User: The target is peptidyl-prolyl cis-trans isomerase C.

Target sequence: MAKSAAALHILVKEEKLAHEILAKLERGISFDHLAKRYSKCPSGRHGGDLGEFPQGTMVGPFDQAVFSCPLLKPYGPVKTKFGYHIIKVLYRR

Starting minibinder: GVSARAVRRLNARLFREMPRLGEGDMAESFDVRMTVRLAREVLPDASDEEIRELVKAVLEDYKEVGFIESDEELERRLREAEEVLRSR

A model of the two together, with the target as the first chain:
Amino acid sequence: MAKSAAALHILVKEEKLAHEILAKLERGISFDHLAKRYSKCPSGRHGGDLGEFPQGTMVGPFDQAVFSCPLLKPYGPVKTKFGYHIIKVLYRR
Amino acid sequence: GVSARAVRRLNARLFREMPRLGEGDMAESFDVRMTVRLAREVLPDASDEEIRELVKAVLEDYKEVGFIESDEELERRLREAEEVLRSR
Repeated sequence: MAKSAAALHILVKEEKLAHEILAKLERGISFDHLAKRYSKCPSGRHGGDLGEFPQGTMVGPFDQAVFSCPLLKPYGPVKTKFGYHIIKVLYRR
Repeated sequence: GVSARAVRRLNARLFREMPRLGEGDMAESFDVRMTVRLAREVLPDASDEEIRELVKAVLEDYKEVGFIESDEELERRLREAEEVLRSR
């Protein structure tokens, strides 16, 4: 069973913007570009990269999504107390 | 210089700590002492100057995304970080 995951994310404050970003991803605009442009998390300055982290270490709804969603496909929006996340899980192990 | 990998790792470590932040402002919840400690964990063999540069890069990222709202607040946090580094 998976014990850790590596993921990228984009955090925005408004759900409408999260859906707009998902639409841009579907049209092929890179996750890195959109994270740098839109994310309100400091990790966005570096493509939204959170590195690898153990299951259970992130805010609840984020953690649950990372360990259940399909790999390599942008997923969201996921609501947390910080706003709305778009998540891309690179691998789990 | 400070590598992009080190900056990403510190940002990720700090994001993991954000769930423990209350309703206080980000500067207080940022906890400069914790940030310096986490920077040491990311770069265990780094000099104080390298740790200072890493912390500065991350605080600049926080300013860019709006968690630190002004240049004055950024400068205050940087001075705080220097005090923490000098006091260890």

Expert: Every structure and outcome here is a computer prediction, not a lab measurement.

User: Which direction does predicted binding move with P19A in the binder?

Expert: It stays about flat, so the starting design remains the template. Ala19, in helix 1, rests against the target's Met58. The template has no reliably predicted position on the target, so there are no dependable Pro19 contacts to compare.

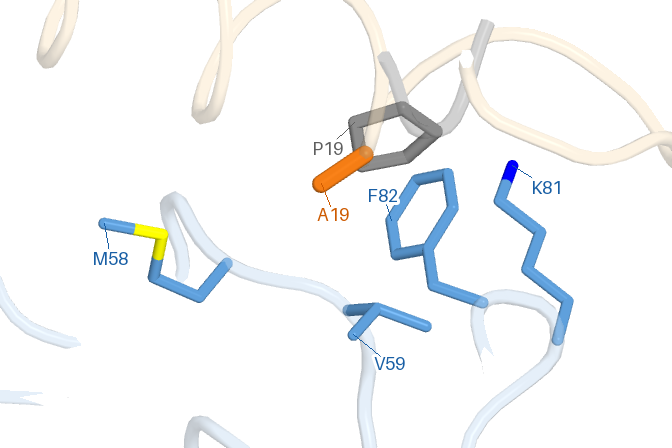
P19A, with the old side chain gray, the new one orange, and target residues Met58, Val59, Lys81 and Phe82 blue. Only one of the repeated predictions is pictured each time, with dashes for its possible hydrogen bonds; the text counts only contacts that most of the models share.

User: Predict the consequence of D61E for target engagement.

Expert: Probably weaker engagement, so Asp61 stays. This helix 3 replacement keeps the negative charge and lengthens the side chain. Neither design is placed with confidence, leaving the cause unclear.

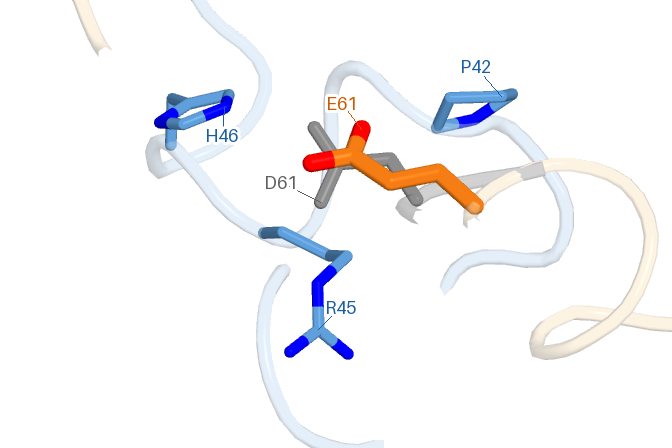
D61E with target residues Pro42, Arg45 and His46.

User: What's R16I likely to do to binding?

Expert: Likely diminish it, and the template keeps Arg16. A long, charged side chain in helix 1 becomes branched and hydrophobic, but there are no trustworthy contacts to explain the drop.

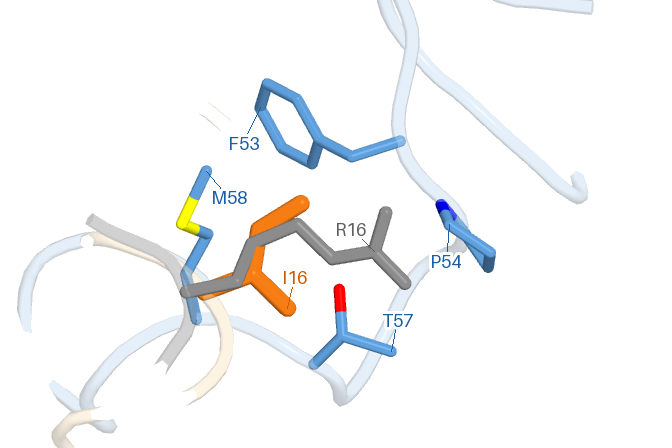
R16I with target residues Phe53, Pro54, Thr57 and Met58.

User: Is the F15Y mutant predicted to be a stronger binder?

Expert: No, it's modelled as weaker, so Phe15 stays in helix 1. An added hydroxyl can be costly to bury, though that is only a guess while both placements are uncertain.

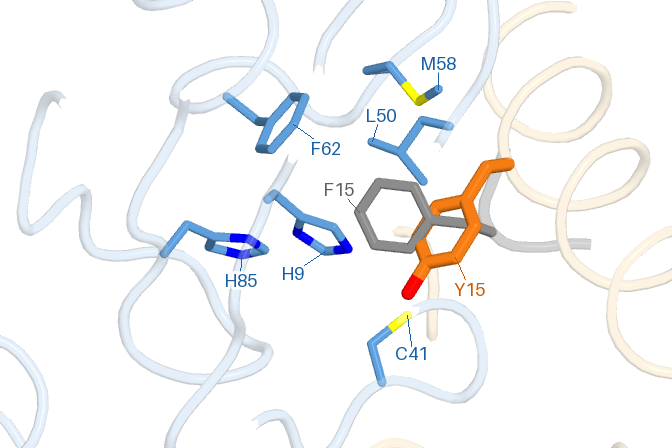
F15Y with target residues His9, Cys41, Leu50, Met58, Phe62 and His85.

User: Is the N11D mutant expected to be a poorer binder than the template?

Expert: No, it's predicted to be about equivalent, and it isn't adopted. With either a neutral amide or a negative charge at this helix 1 position, the binder's placement is unresolved.

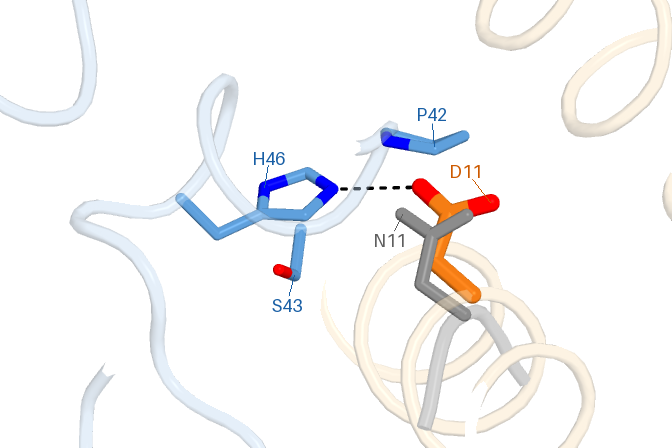
N11D with target residues Pro42, Ser43 and His46.

User: Could N11A boost the predicted affinity?

Expert: No, it likely reduces binding, and the template is unchanged. Alanine removes the amide and leaves a methyl group. Neither design docks convincingly enough to show why that matters.

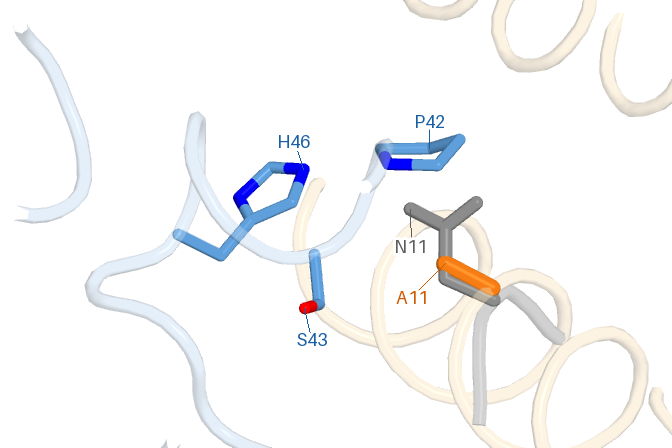
N11A with target residues Pro42, Ser43 and His46.

User: Which way does computed binding move with N11M?

Expert: Downward in the prediction, so it is set aside. Methionine offers a longer, flexible, hydrophobic side chain, yet the binder still finds no dependable position.

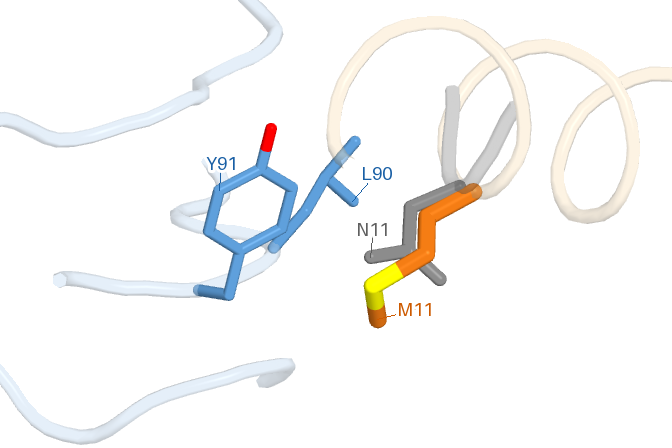
N11M with target residues Leu90 and Tyr91, the old binder overlaid on the new pose.

User: What would N11H mean for target engagement?

Expert: Probably stronger engagement, and this mutant becomes the template. The binder now has a credible placement, with His11 against the target's Pro42 and Ser43. Since aspartate, alanine and methionine bring no gain, the flat, polar ring may fit this patch particularly well.

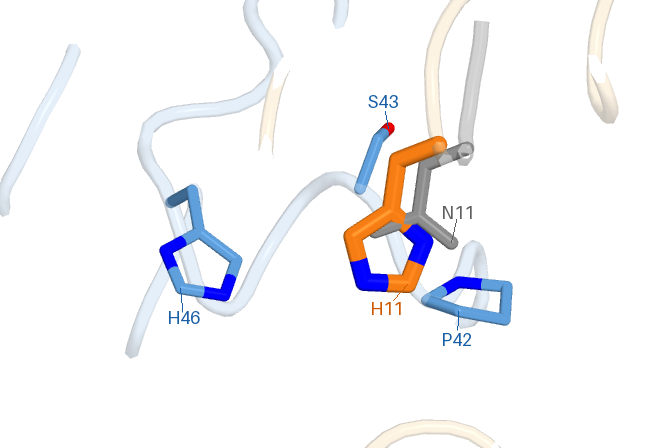
N11H with target residues Pro42, Ser43 and His46.

User: What's F67Y likely to do to binding?

Expert: Likely enhance it, so Tyr67 joins His11 in the template. Phe67, in a binder loop, lies against the target's Pro42. Tyrosine preserves that contact and adds a hydrogen bond to the backbone of the target's Lys40, which plausibly explains the gain.

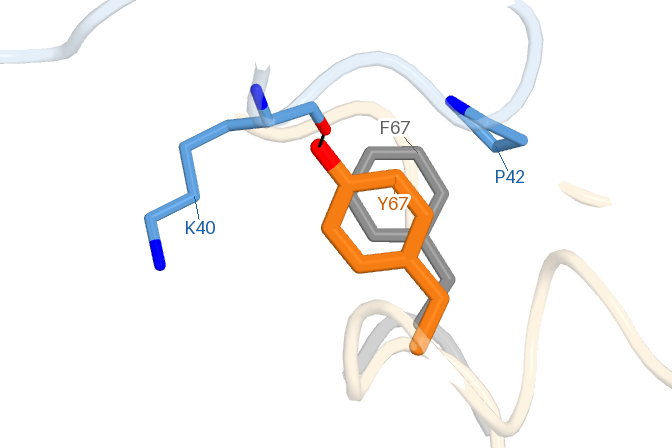
F67Y with target residues Lys40 and Pro42.

User: Is the R8M mutant modelled as a stronger binder?

Expert: No, it's predicted to be weaker, so Arg8 stays. From helix 1, Arg8 touches the target's His46 and Asp49 and forms a salt bridge with the latter. Methionine still touches Asp49, but loses the charge pairing and the His46 contact, either of which could matter.

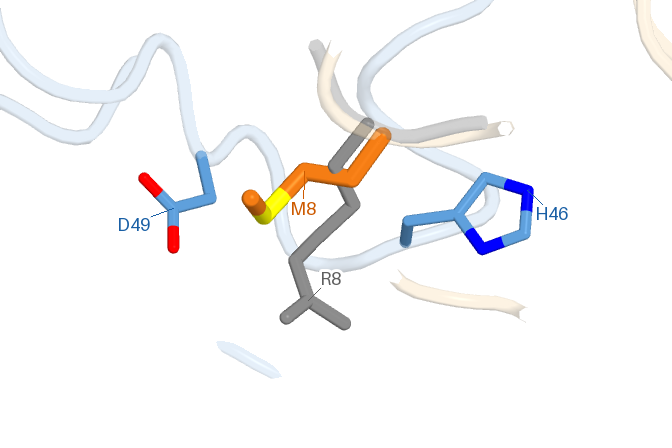
R8M with target residues His46 and Asp49.

User: Is the H11M mutant predicted to bind more poorly than the template?

Expert: Yes, far more poorly in the model, so His11 is retained. Without the ring that sits against the target's Pro42 and Ser43, the whole binder's placement becomes uncertain again. Tyr67 apparently cannot compensate.

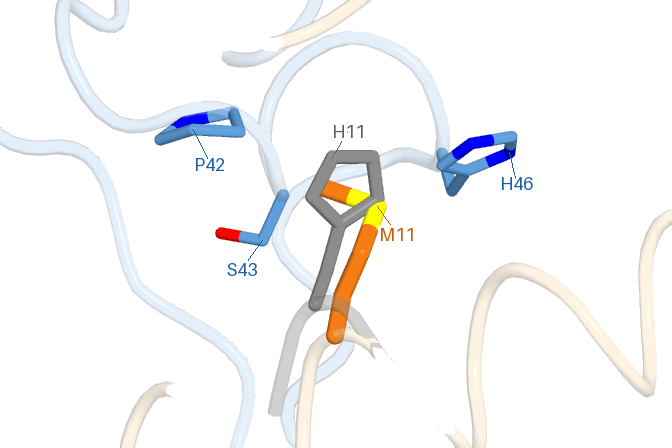
H11M with target residues Pro42, Ser43 and His46.

User: Could D61L raise the computed affinity?

Expert: No, it likely reduces binding sharply, and the template keeps Asp61. The aspartate lies against the target's Arg45 and hydrogen-bonds to its His46. Leucine's side chain cannot make that bond, and the mutant has no reliable placement. Given the earlier glutamate result, both polarity and length may matter.

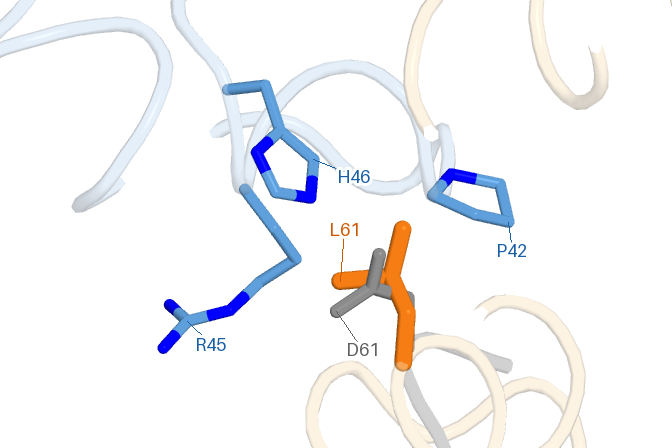
D61L with target residues Pro42, Arg45 and His46, the mutant overlaid on the template's pose.

User: In which direction does P19M move predicted binding?

Expert: Upward, by a large predicted margin, and this mutant becomes the template. Pro19 touches the target's Val59 and makes a backbone hydrogen bond to its Lys81. Met19 reaches across a largely hydrophobic target patch of Met58, Val59, Phe62, Thr80 and Phe82. Its long, flexible side chain probably fills space that proline cannot, nor alanine in the earlier template.

Nearby, the binder's Arg16 gains contact with the target's Phe53. The binder's Met18 now makes the backbone hydrogen bond to Lys81, while losing contact with Phe82.

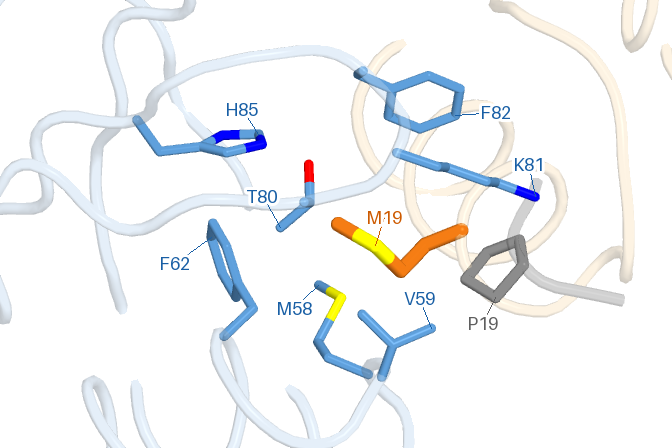
P19M with target residues Met58, Val59, Phe62, Thr80, Lys81, Phe82 and His85.

User: Predict how R8F affects target engagement.

Expert: Probably weaker engagement, so Arg8 stays. Phenylalanine touches the target's His46 and Asp49, as arginine does, but forms no salt bridge. The binder's Met19 also loses contact with the target's Val59. Both uncharged replacements at position 8 fare worse, which suggests the charge matters.

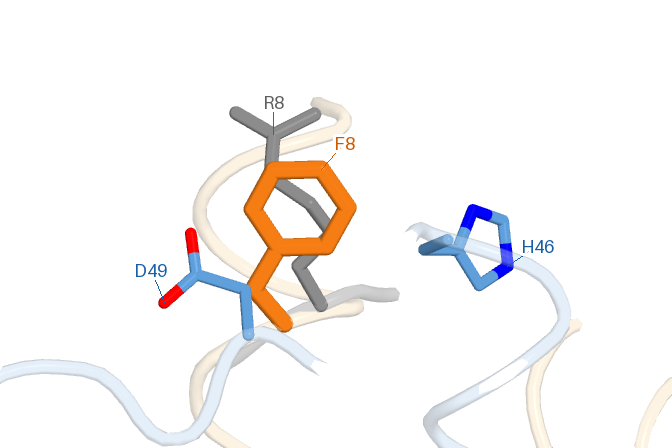
R8F with target residues His46 and Asp49.

User: What's G24A likely to do to binding?

Expert: Likely little or nothing, and the template keeps Gly24. Either residue in this binder loop only grazes the target's Lys81 and Phe82. The binder's Met18 regains contact with Phe82 and its Met19 gains a backbone hydrogen bond to Lys81, without evident benefit.

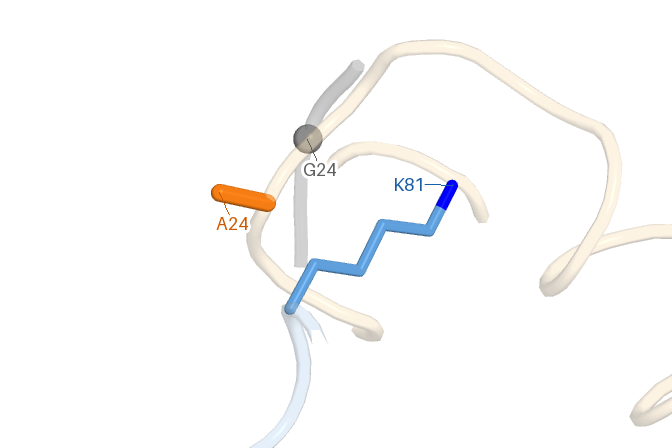
G24A with target residue Lys81.

User: Is the M18A mutant expected to be a stronger binder?

Expert: No, it's predicted to bind about as well, so Met18 stays in helix 1. Alanine keeps the backbone hydrogen bond to the target's Lys81 and touches its Phe82, while the binder's Met19 loses contact with the target's Val59. A backbone bond needs no particular side chain, which may explain the tolerance.

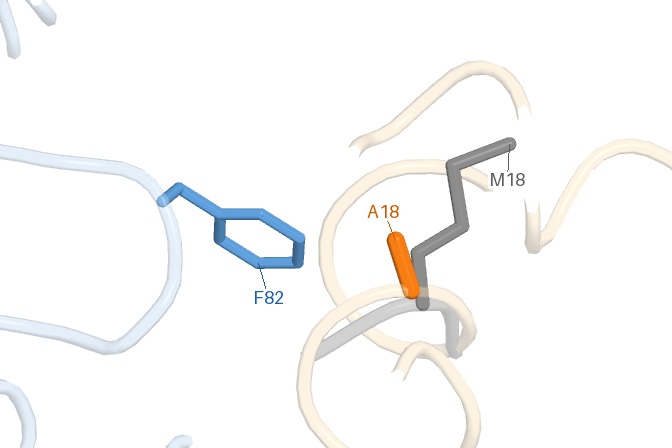
M18A with target residue Phe82.

User: Which design comes out best overall?

Expert: The one carrying N11H, F67Y and P19M. It is predicted to bind far better than the starting design, with a confidently modelled interface.

Final sequence: GVSARAVRRLHARLFREMMRLGEGDMAESFDVRMTVRLAREVLPDASDEEIRELVKAVLEDYKEVGYIESDEELERRLREAEEVLRSR

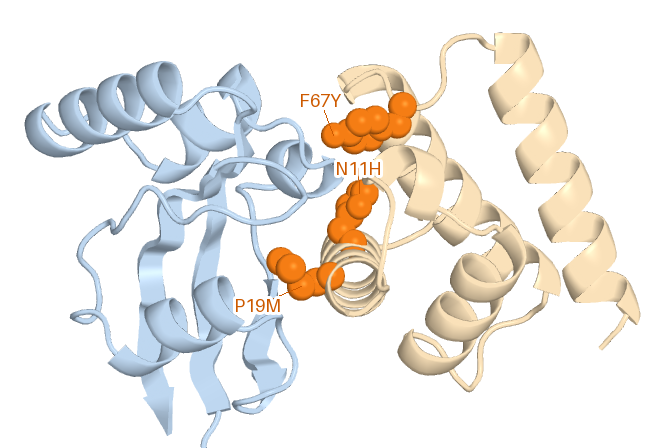
The final complex, with the target pale blue, the binder pale orange, and side chains that differ from the start as orange spheres.

User: What does this target want from a binder?

Expert: The predictions favor hydrophobic contacts supported by specific polar ones. On binder helix 1, they favor a long, nonpolar methionine at 19 for the target patch around Met58, Phe62 and Phe82. The binder's Phe15 shares that patch in the final model, while its Arg16 lies against the target's Phe53 and Met58. Histidine at 11 suits the target's Pro42 and Ser43, and a positive arginine at 8 pairs with the target's Asp49.

Beyond that helix, they favor a short, hydrogen-bonding aspartate at 61 beside the target's Arg45 and His46, and tyrosine at 67 to reach the target's Lys40 backbone.

They disfavor hydrophobic replacements at 8, alanine or methionine at 11, and leucine at 61. Tyrosine at 15, isoleucine at 16 and glutamate at 61 also look worth avoiding, though that evidence comes from uncertainly placed designs. Alanine at 18 or 24 is tolerated but offers no predicted gain.